# Substitutions in a minibinder against a DUF465 domain-containing protein

The target was a DUF465 domain-containing protein from Zetaproteobacteria.

Target sequence: MKLKKLLKKLNFFLHADKQLQHDKDEALANVLKKLKKKEMKLQEELDLETDEIERKFLEQELKIVHSQREKGIGLLSEMRGRSRENGS

Starting binder: SARQAIIDVYREHNRARRALYRELKAILEEILAVVSDPELRDLIRRAYSAADKFLEASRKRDDAEVDEEIVRQRERVQRLARQILFLYLRLQ

Predicted structure:
């Protein structure tokens, strides 16, 4: 009884460990998804705007959000590449 | 910022995984207390050691999954845990 229950807990550990990896991947994807959604929303607003002054403000904001998204993608790639290259 | 948000995800993940591996050490201690097979006991001791090394390395790094030692020990724990389960079933 006691050993069988303990081995079930060990098996559950393997599933939980795998689930934590999936949760991390999903959380990282959600960070980038939020930035992409903001970028898409700004592009939609720009497509509808006809005032030249307002269009310039939207274009500047779009540049900022695009840069933030690119930096986030770059950071994630660097963190993953560094781990695989043994930190050299 | 996107940079800080990514760092926060890794910190939360690493903290959760350390908690899980501390629980694993407790489970392995309990199993070791009731099993007598020498090969099974050796696997349990090695899994315990690998989990301990994972925790030591992970405690030093909260911000990324970039440390080769963290990855190595995590993979070793996974392999040994599966080997413990497999050997137990074979011995039954």
């Amino acid at each position: 009884m006691k050993l069988k229950k303990l081995l079930k807990k060990l098996n559950f550990f393997l599933h939980a460990d795998k689930q934590l990896q999936h949760d991390k991947d999903e959380a990282l994807a959600n960070v980038l998804k939020k930035l992409k959604k903001k970028e898409m929303k700004l592009q939609e607003e720009l497509d509808l705007e006809t005032d030249e002054i307002e269009r310039k403000f939207l274009e500047q904001e779009l540049k900022i959000v695009h840069s933030q998204r690119e930096k986030g993608i770059g950071l994630l790639s660097e963190m993953r590449g560094r781990s695989r290259e043994n930190g050299s | 910022s996107a940079r800080q948000a990514i760092i926060d995800v890794y910190r939360e993940h690493n903290r959760a995984r350390r908690a899980l591996y501390r629980e694993l050490k407790a489970i392995l201690e309990e199993i070791l207390a009731v099993v007598s097979d020498p090969e099974l006991r050796d696997l349990i001791r090695r899994a315990y050691s690998a989990a301990d090394k994972f925790l030591e390395a992970s405690r030093k790094r909260d911000d990324a999954e970039v440390d080769e030692e963290i990855v190595r020990q995590r993979e070793r724990v996974q392999r040994l845990a599966r080997q413990i389960l497999f050997l137990y079933l074979r011995l039954q």

None of these binders was made or assayed; all structures and binding effects are predictions.

## Step 1: R3P+Q4N

Binder R3 and Q4, in the N-terminal loop, had no stable contact with the target. Predicted affinity increased with R3P+Q4N, and both substitutions were carried forward. The new residues only grazed target Q68, which hardly explained the gain. Elsewhere, binder R74 and E75 formed hydrogen bonds to target Q21 and N86, respectively, suggesting an indirect effect on how helix 3 sat.

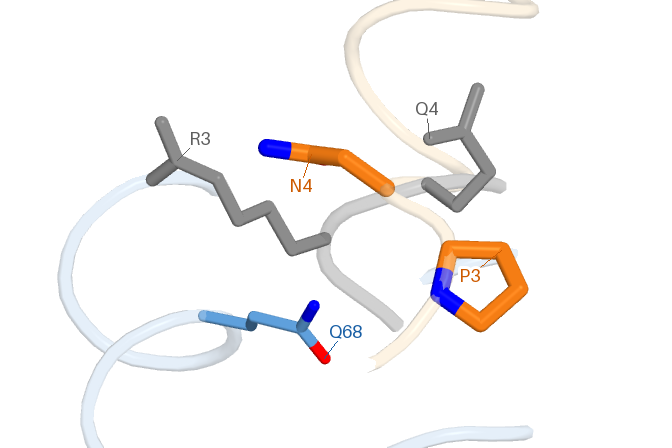
R3P+Q4N near target Q68, with the old binder overlaid on the new pose, old side chains gray, new ones orange and target residues blue. In every panel, a dashed line is a polar contact in that particular model; the discussion ignores those that don't recur across predictions.

## Step 2: E75Q+A81I

In binder helix 3, E75 hydrogen-bonded to target N86, and A81 lay against target L10 and L14. Predicted affinity was essentially unchanged by E75Q+A81I, which was not kept. I81 also reached target F13, but binder I84 lost target L10 and Q75 only brushed N86, so gains and losses may have cancelled.

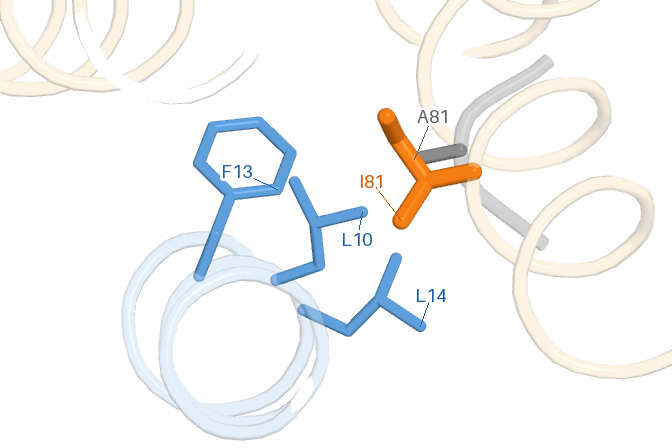
A81I with target L10, F13 and L14.

## Step 3: Y21N+E30Y

In binder helix 1, Y21 rested on target F13 and D17 and hydrogen-bonded to the latter, while E30 touched target L6. The calculation disfavored Y21N+E30Y relative to the best design so far. Y30 still met L6, but N21 made no lasting contact, probably because asparagine lacks the ring and reach of tyrosine.

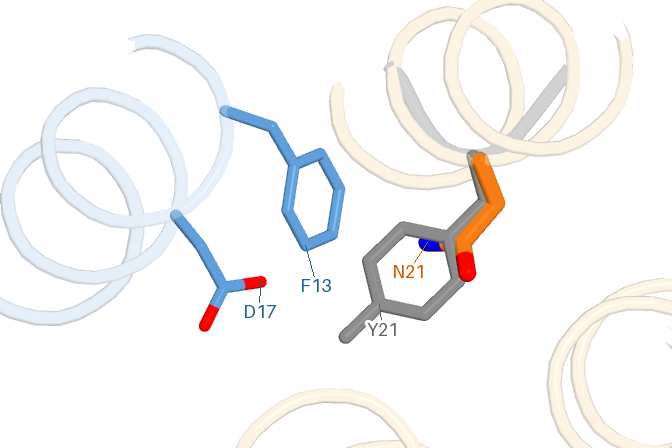
Y21N with target F13 and D17.

## Step 4: L20Y+I31M+L85H

Binder L20 sat among target F13, A16, D17 and L20; binder I31 met target L3 and L6; and binder L85 covered target L7, L10 and N11. L20Y+I31M+L85H gave a predicted loss. Y20 lost D17, M31 added L7, and H85 kept only a marginal contact with L7. Placing more polar rings on a largely hydrophobic surface was a plausible cause.

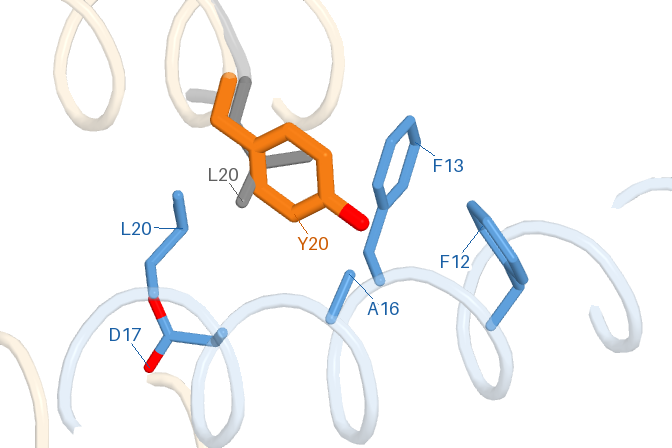
L20Y with target F12, F13, A16, D17 and L20.

## Step 5: H13Y+Y21M

Binder H13, in helix 1, touched target L20 and K24 and hydrogen-bonded to the L20 backbone, while binder Y21 engaged target F13 and D17. H13Y+Y21M was computed to be unfavorable. Y13 spread onto target D23 and A27 without the backbone bond, and M21 retained only F13. Methionine cannot replace the tyrosine hydroxyl, which may have contributed.

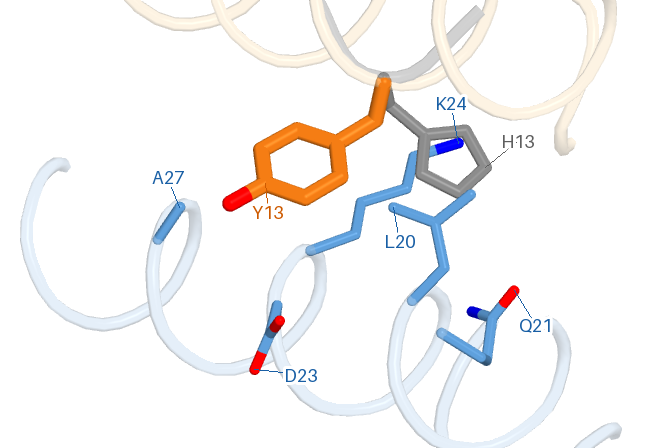
H13Y with target L20, Q21, D23, K24 and A27.

## Step 6: Y21L+E30L+R82N

Binder Y21 bridged target F13 and D17, while binder E30 and R82 leaned on target L6 and L14, respectively. Predicted affinity decreased with Y21L+E30L+R82N. L30 and N82 kept their partners, whereas L21 held F13 but lost D17. Hydrophobic contact alone appeared insufficient at position 21.

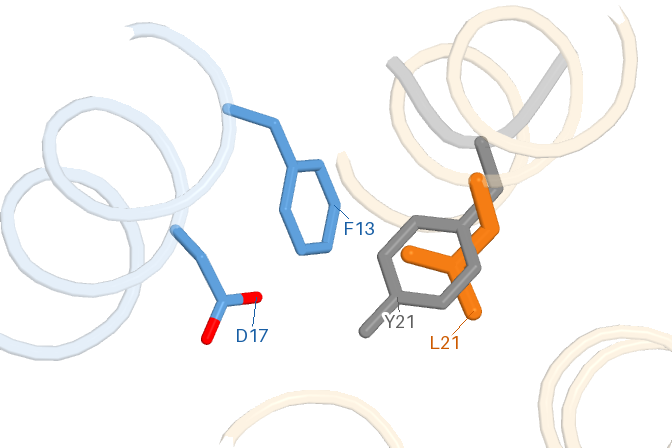
Y21L with target F13 and D17.

## Step 7: A5V+E30N

Near opposite ends of binder helix 1, A5 touched target V31 and E30 touched target L6. A5V+E30N was computed to be about neutral and was not retained. V5 added target L35, and N30 stayed on L6, suggesting some tolerance at these peripheral positions.

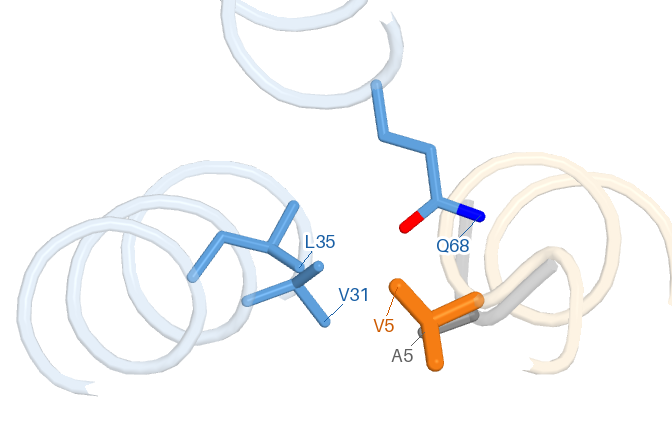
A5V with target V31, L35 and Q68.

## Step 8: L20Q+L28M+V66A

Binder L20 contacted target F13, A16, D17 and L20. Binder L28 grazed target L10, and loop residue V66 skimmed target L75, E78 and R82. L20Q+L28M+V66A was disfavored by the calculation. M28 settled against L10, but A66 had no stable partner, and both Q20 and binder Y21 lost D17. A polar residue at position 20 may have unsettled its neighbor.

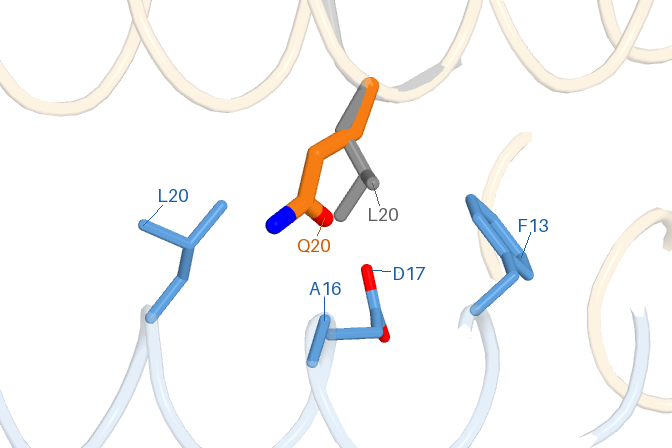
L20Q with target F13, A16, D17 and L20.

## Step 9: Y10F+H13R+I31L

Along binder helix 1, Y10 touched target K24 and L75, H13 engaged target L20 and K24, and I31 met target L3 and L6. Y10F+H13R+I31L produced a predicted loss. F10 added target M79, and L31 exchanged target L3 for L7. R13 lost both the packing and the hydrogen bond with target L20, a likely cost, though not one tested separately.

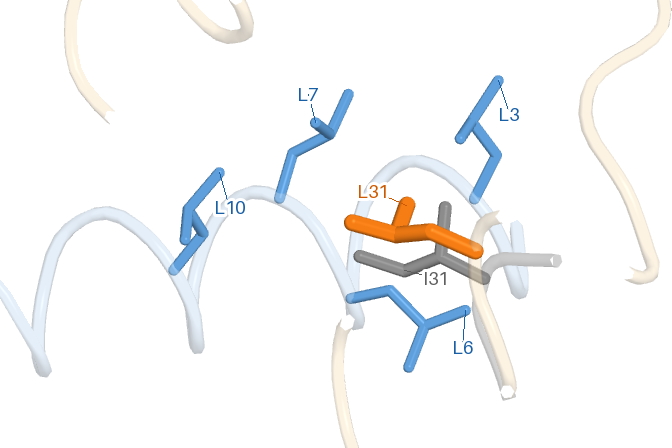
I31L with target L3, L6, L7 and L10.

## Step 10: H13R+L28V+I31V

Binder H13 lay against target L20 and K24, binder L28 brushed target L10, and binder I31 contacted target L3 and L6. Predicted affinity decreased sharply with H13R+L28V+I31V. R13 again kept only K24, binder V28 lost L10, and binder V31 retained its partners. Binder L20 also lost target L20, and the bond from binder R74 to target Q21 disappeared. A wider loosening of the central interface could explain the large loss.

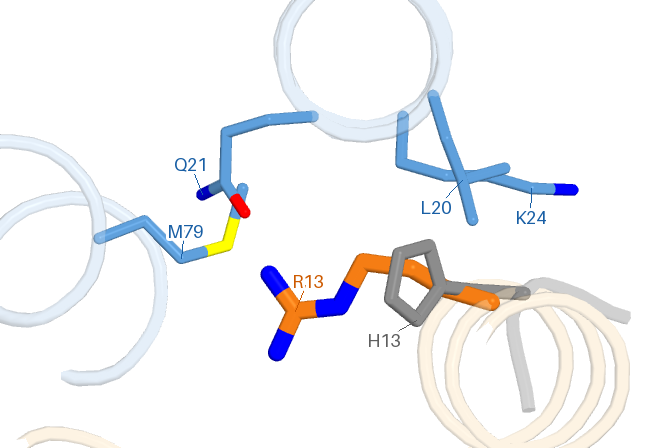
H13R with target L20, Q21, K24 and M79.

## Step 11: L20F+V35L

Binder L20 nestled among target F13, A16, D17 and L20, and V35, in the loop after helix 1, touched target L3. L20F+V35L was computed to be unfavorable. Both positions kept their partners, so the contacts did not explain the result. Together with steps 4 and 8, it hinted that leucine's shape suited position 20.

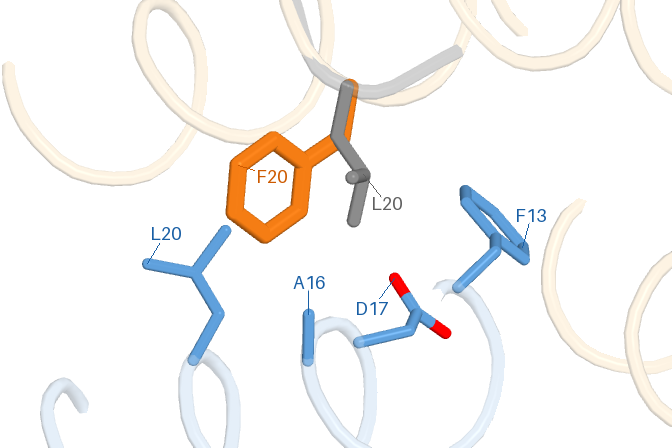
L20F with target F13, A16, D17 and L20.

## Step 12: I31R+V34I+E65P

Binder I31 and V34 shared target L3, with I31 also on L6. Binder E65, in a loop, formed a salt bridge with target K71 and touched L75. The calculation disfavored I31R+V34I+E65P. R31 hydrogen-bonded to the target K2 backbone and lay along K5 and L6, while binder positions 31, 34 and 35 all lost L3. P65 kept only L75. Uncovering a leucine and removing a salt bridge probably outweighed the new bond.

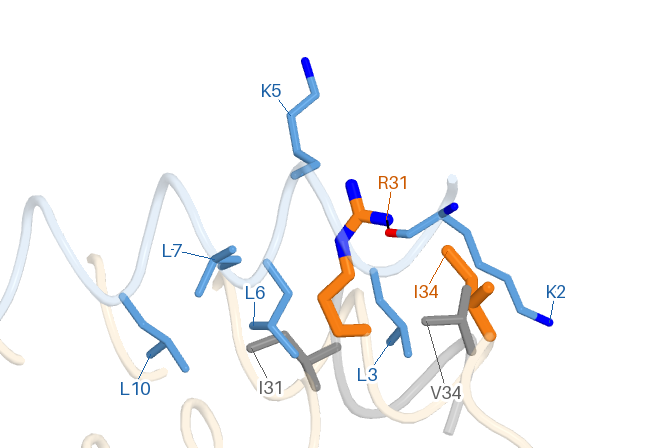
I31R+V34I with target K2, L3, K5, L6, L7 and L10.

## Step 13: H13M+E23D+L24A

In binder helix 1, H13 engaged target L20 and K24, E23 had no stable partner, and L24 touched target F13. Predicted affinity fell with H13M+E23D+L24A. M13 met target D23 and K24 but lost L20, binder D23 stayed free, and A24 still reached F13. Either the lost L20 contact or thinner coverage of F13 could have been responsible.

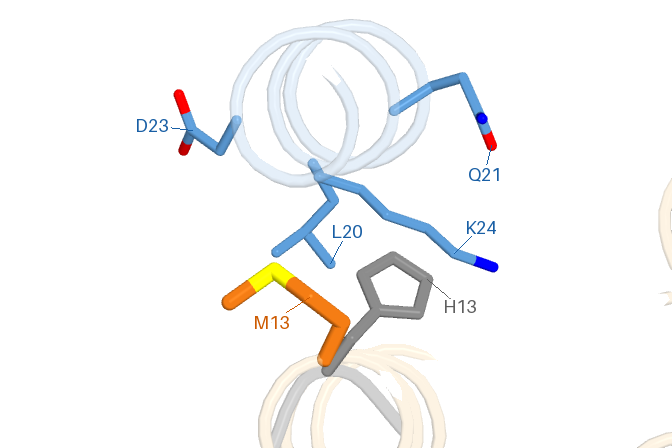
H13M with target L20, Q21, D23 and K24.

## Step 14: H13W+L24Q+V71W

Binder H13 contacted target L20 and K24, binder L24 met target F13, and V71, in helix 3, touched target R82. H13W+L24Q+V71W left predicted affinity about the same and was not adopted. W13 covered target L20, Q21 and K24 without the backbone bond, Q24 kept F13, and W71 met target M79. Packing against target L20 may therefore matter more at position 13 than the hydrogen bond, although the other substitutions could have compensated.

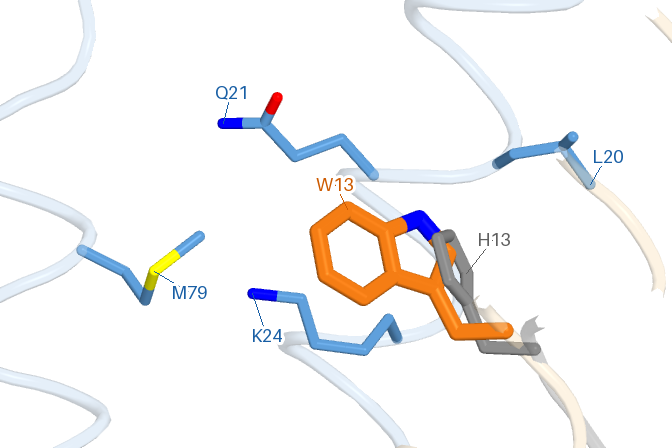
H13W with target L20, Q21, K24 and M79.

## Step 15: R17Y+Y21L+I84Y

Binder R17, in helix 1, formed a salt bridge with target D17, hydrogen-bonded to its backbone and to Q21, and touched target L20. Binder Y21 engaged target F13 and D17, and binder I84 met target L10. R17Y+Y21L+I84Y led to a predicted loss. Y17 hydrogen-bonded to D17 but lost Q21, and Y84 added target L7. L21 again lost D17, a plausible cause shared by every Y21 replacement.

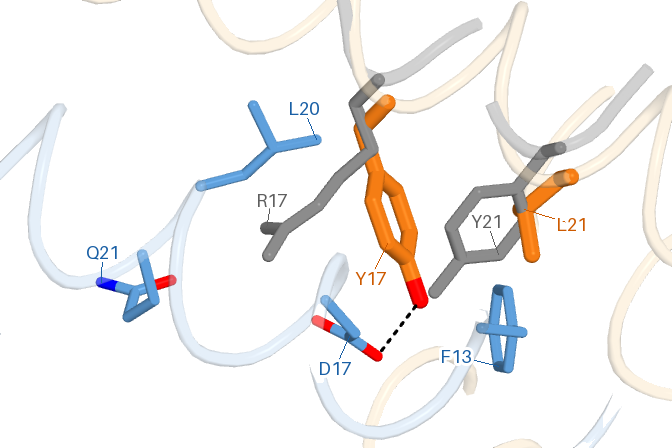
R17Y+Y21L with target F13, D17, L20 and Q21.

## Step 16: R17E+I31L+Q78V

Binder R17 engaged target D17, L20 and Q21, binder I31 touched target L3 and L6, and Q78, in helix 3, hydrogen-bonded to target D17. R17E+I31L+Q78V was favored by the calculation and joined R3P+Q4N in the best design so far.

E17 kept target L20 and the Q21 bond despite lying near the like charge of D17, which now paired with binder R74. L31 met target L6 and L7, and V78 packed against target L14. That added hydrophobic contact may have helped, but no substitution was isolated, and both I31L and the R74 salt bridge had also appeared in disfavored designs.

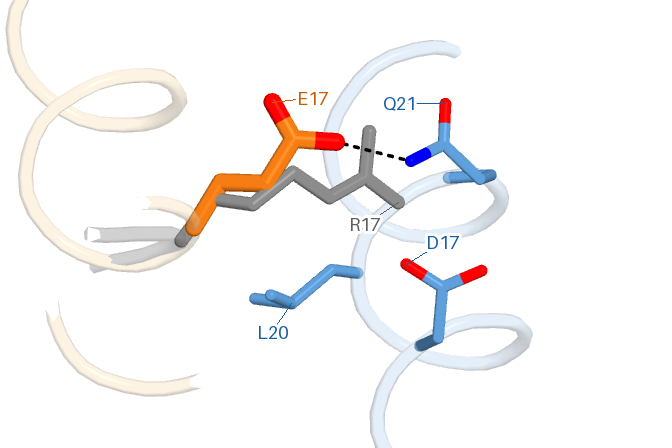
R17E with target D17, L20 and Q21.

## Step 17: A16Y+V35F+L85M

Binder A16 and V35 only grazed target L20 and L3, respectively, while binder L85 covered target L7, L10 and N11. Predicted affinity decreased with A16Y+V35F+L85M. Y16 remained marginal and F35 rested on L3, but both M85 and binder L31 lost L7. As in step 4, replacing L85 may have left that target leucine poorly covered.

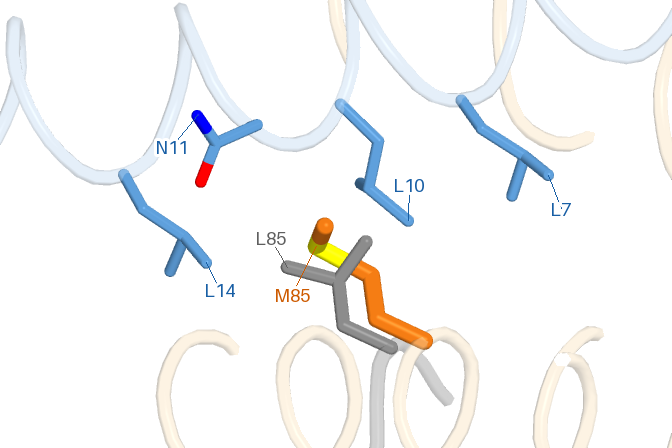
L85M with target L7, L10, N11 and L14.

## Step 18: E17R+A81E+R82K

Binder E17 contacted target L20 and Q21 close to D17, binder A81 faced target L10 and L14, and binder R82 also leaned on L14. E17R+A81E+R82K was computed to be unfavorable. R17 regained its salt bridge with D17, but E81 sat among target L10, F13 and L14, and K82 only skimmed L14. Burying a carboxylate where isoleucine had been tolerated was a likely penalty.

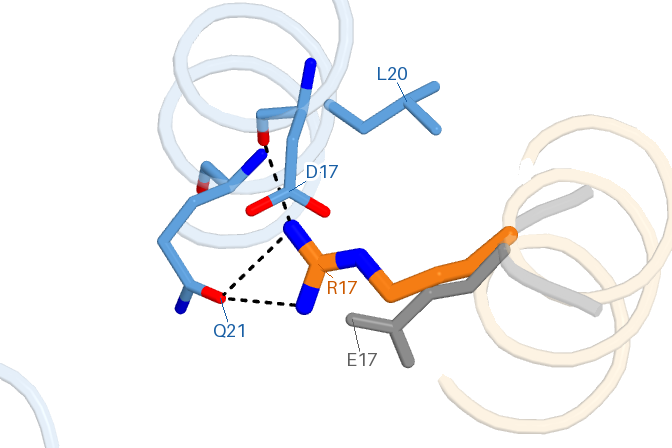
E17R with target D17, L20 and Q21.

## Final design and target preferences

The best design overall came from step 16 and carried R3P+Q4N+R17E+I31L+Q78V. It showed a large predicted gain over the start, and its interface was modelled with confidence.

Final binder: SAPNAIIDVYREHNRAERALYRELKAILEELLAVVSDPELRDLIRRAYSAADKFLEASRKRDDAEVDEEIVRQRERVVRLARQILFLYLRLQ

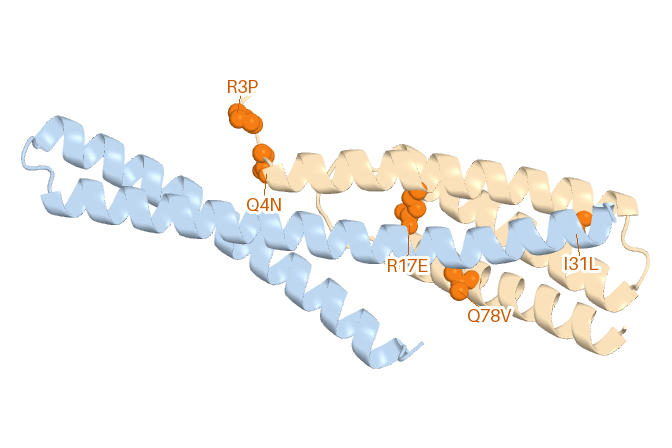
The final complex, with the target pale blue, the binder pale orange and side chains that differ from the start as orange spheres.

Because substitutions always came in groups, preferences at single positions remain inferences. The predictions favored nonpolar coverage of target L3, L6, L7, L10, F13 and L14, supplied by binder L24, L31, V34, V77, V78, A81, I84, L85 and Y88. At the center, they favored leucine at binder position 20, tyrosine at 21 to span target F13 and D17, and a ring such as histidine at 13 against target L20. Binder E17 and R74 provided polar partners for target Q21 and D17, and a salt bridge from position 17 was not required.

Designs were disfavored when they replaced binder L20, Y21 or L85, put arginine or methionine at position 13, or introduced a charge at 31 or 81. Overall, the predictions favored well-fitted aliphatic side chains along the target's leucine-rich face, with hydrogen bonding preserved around target D17 and Q21.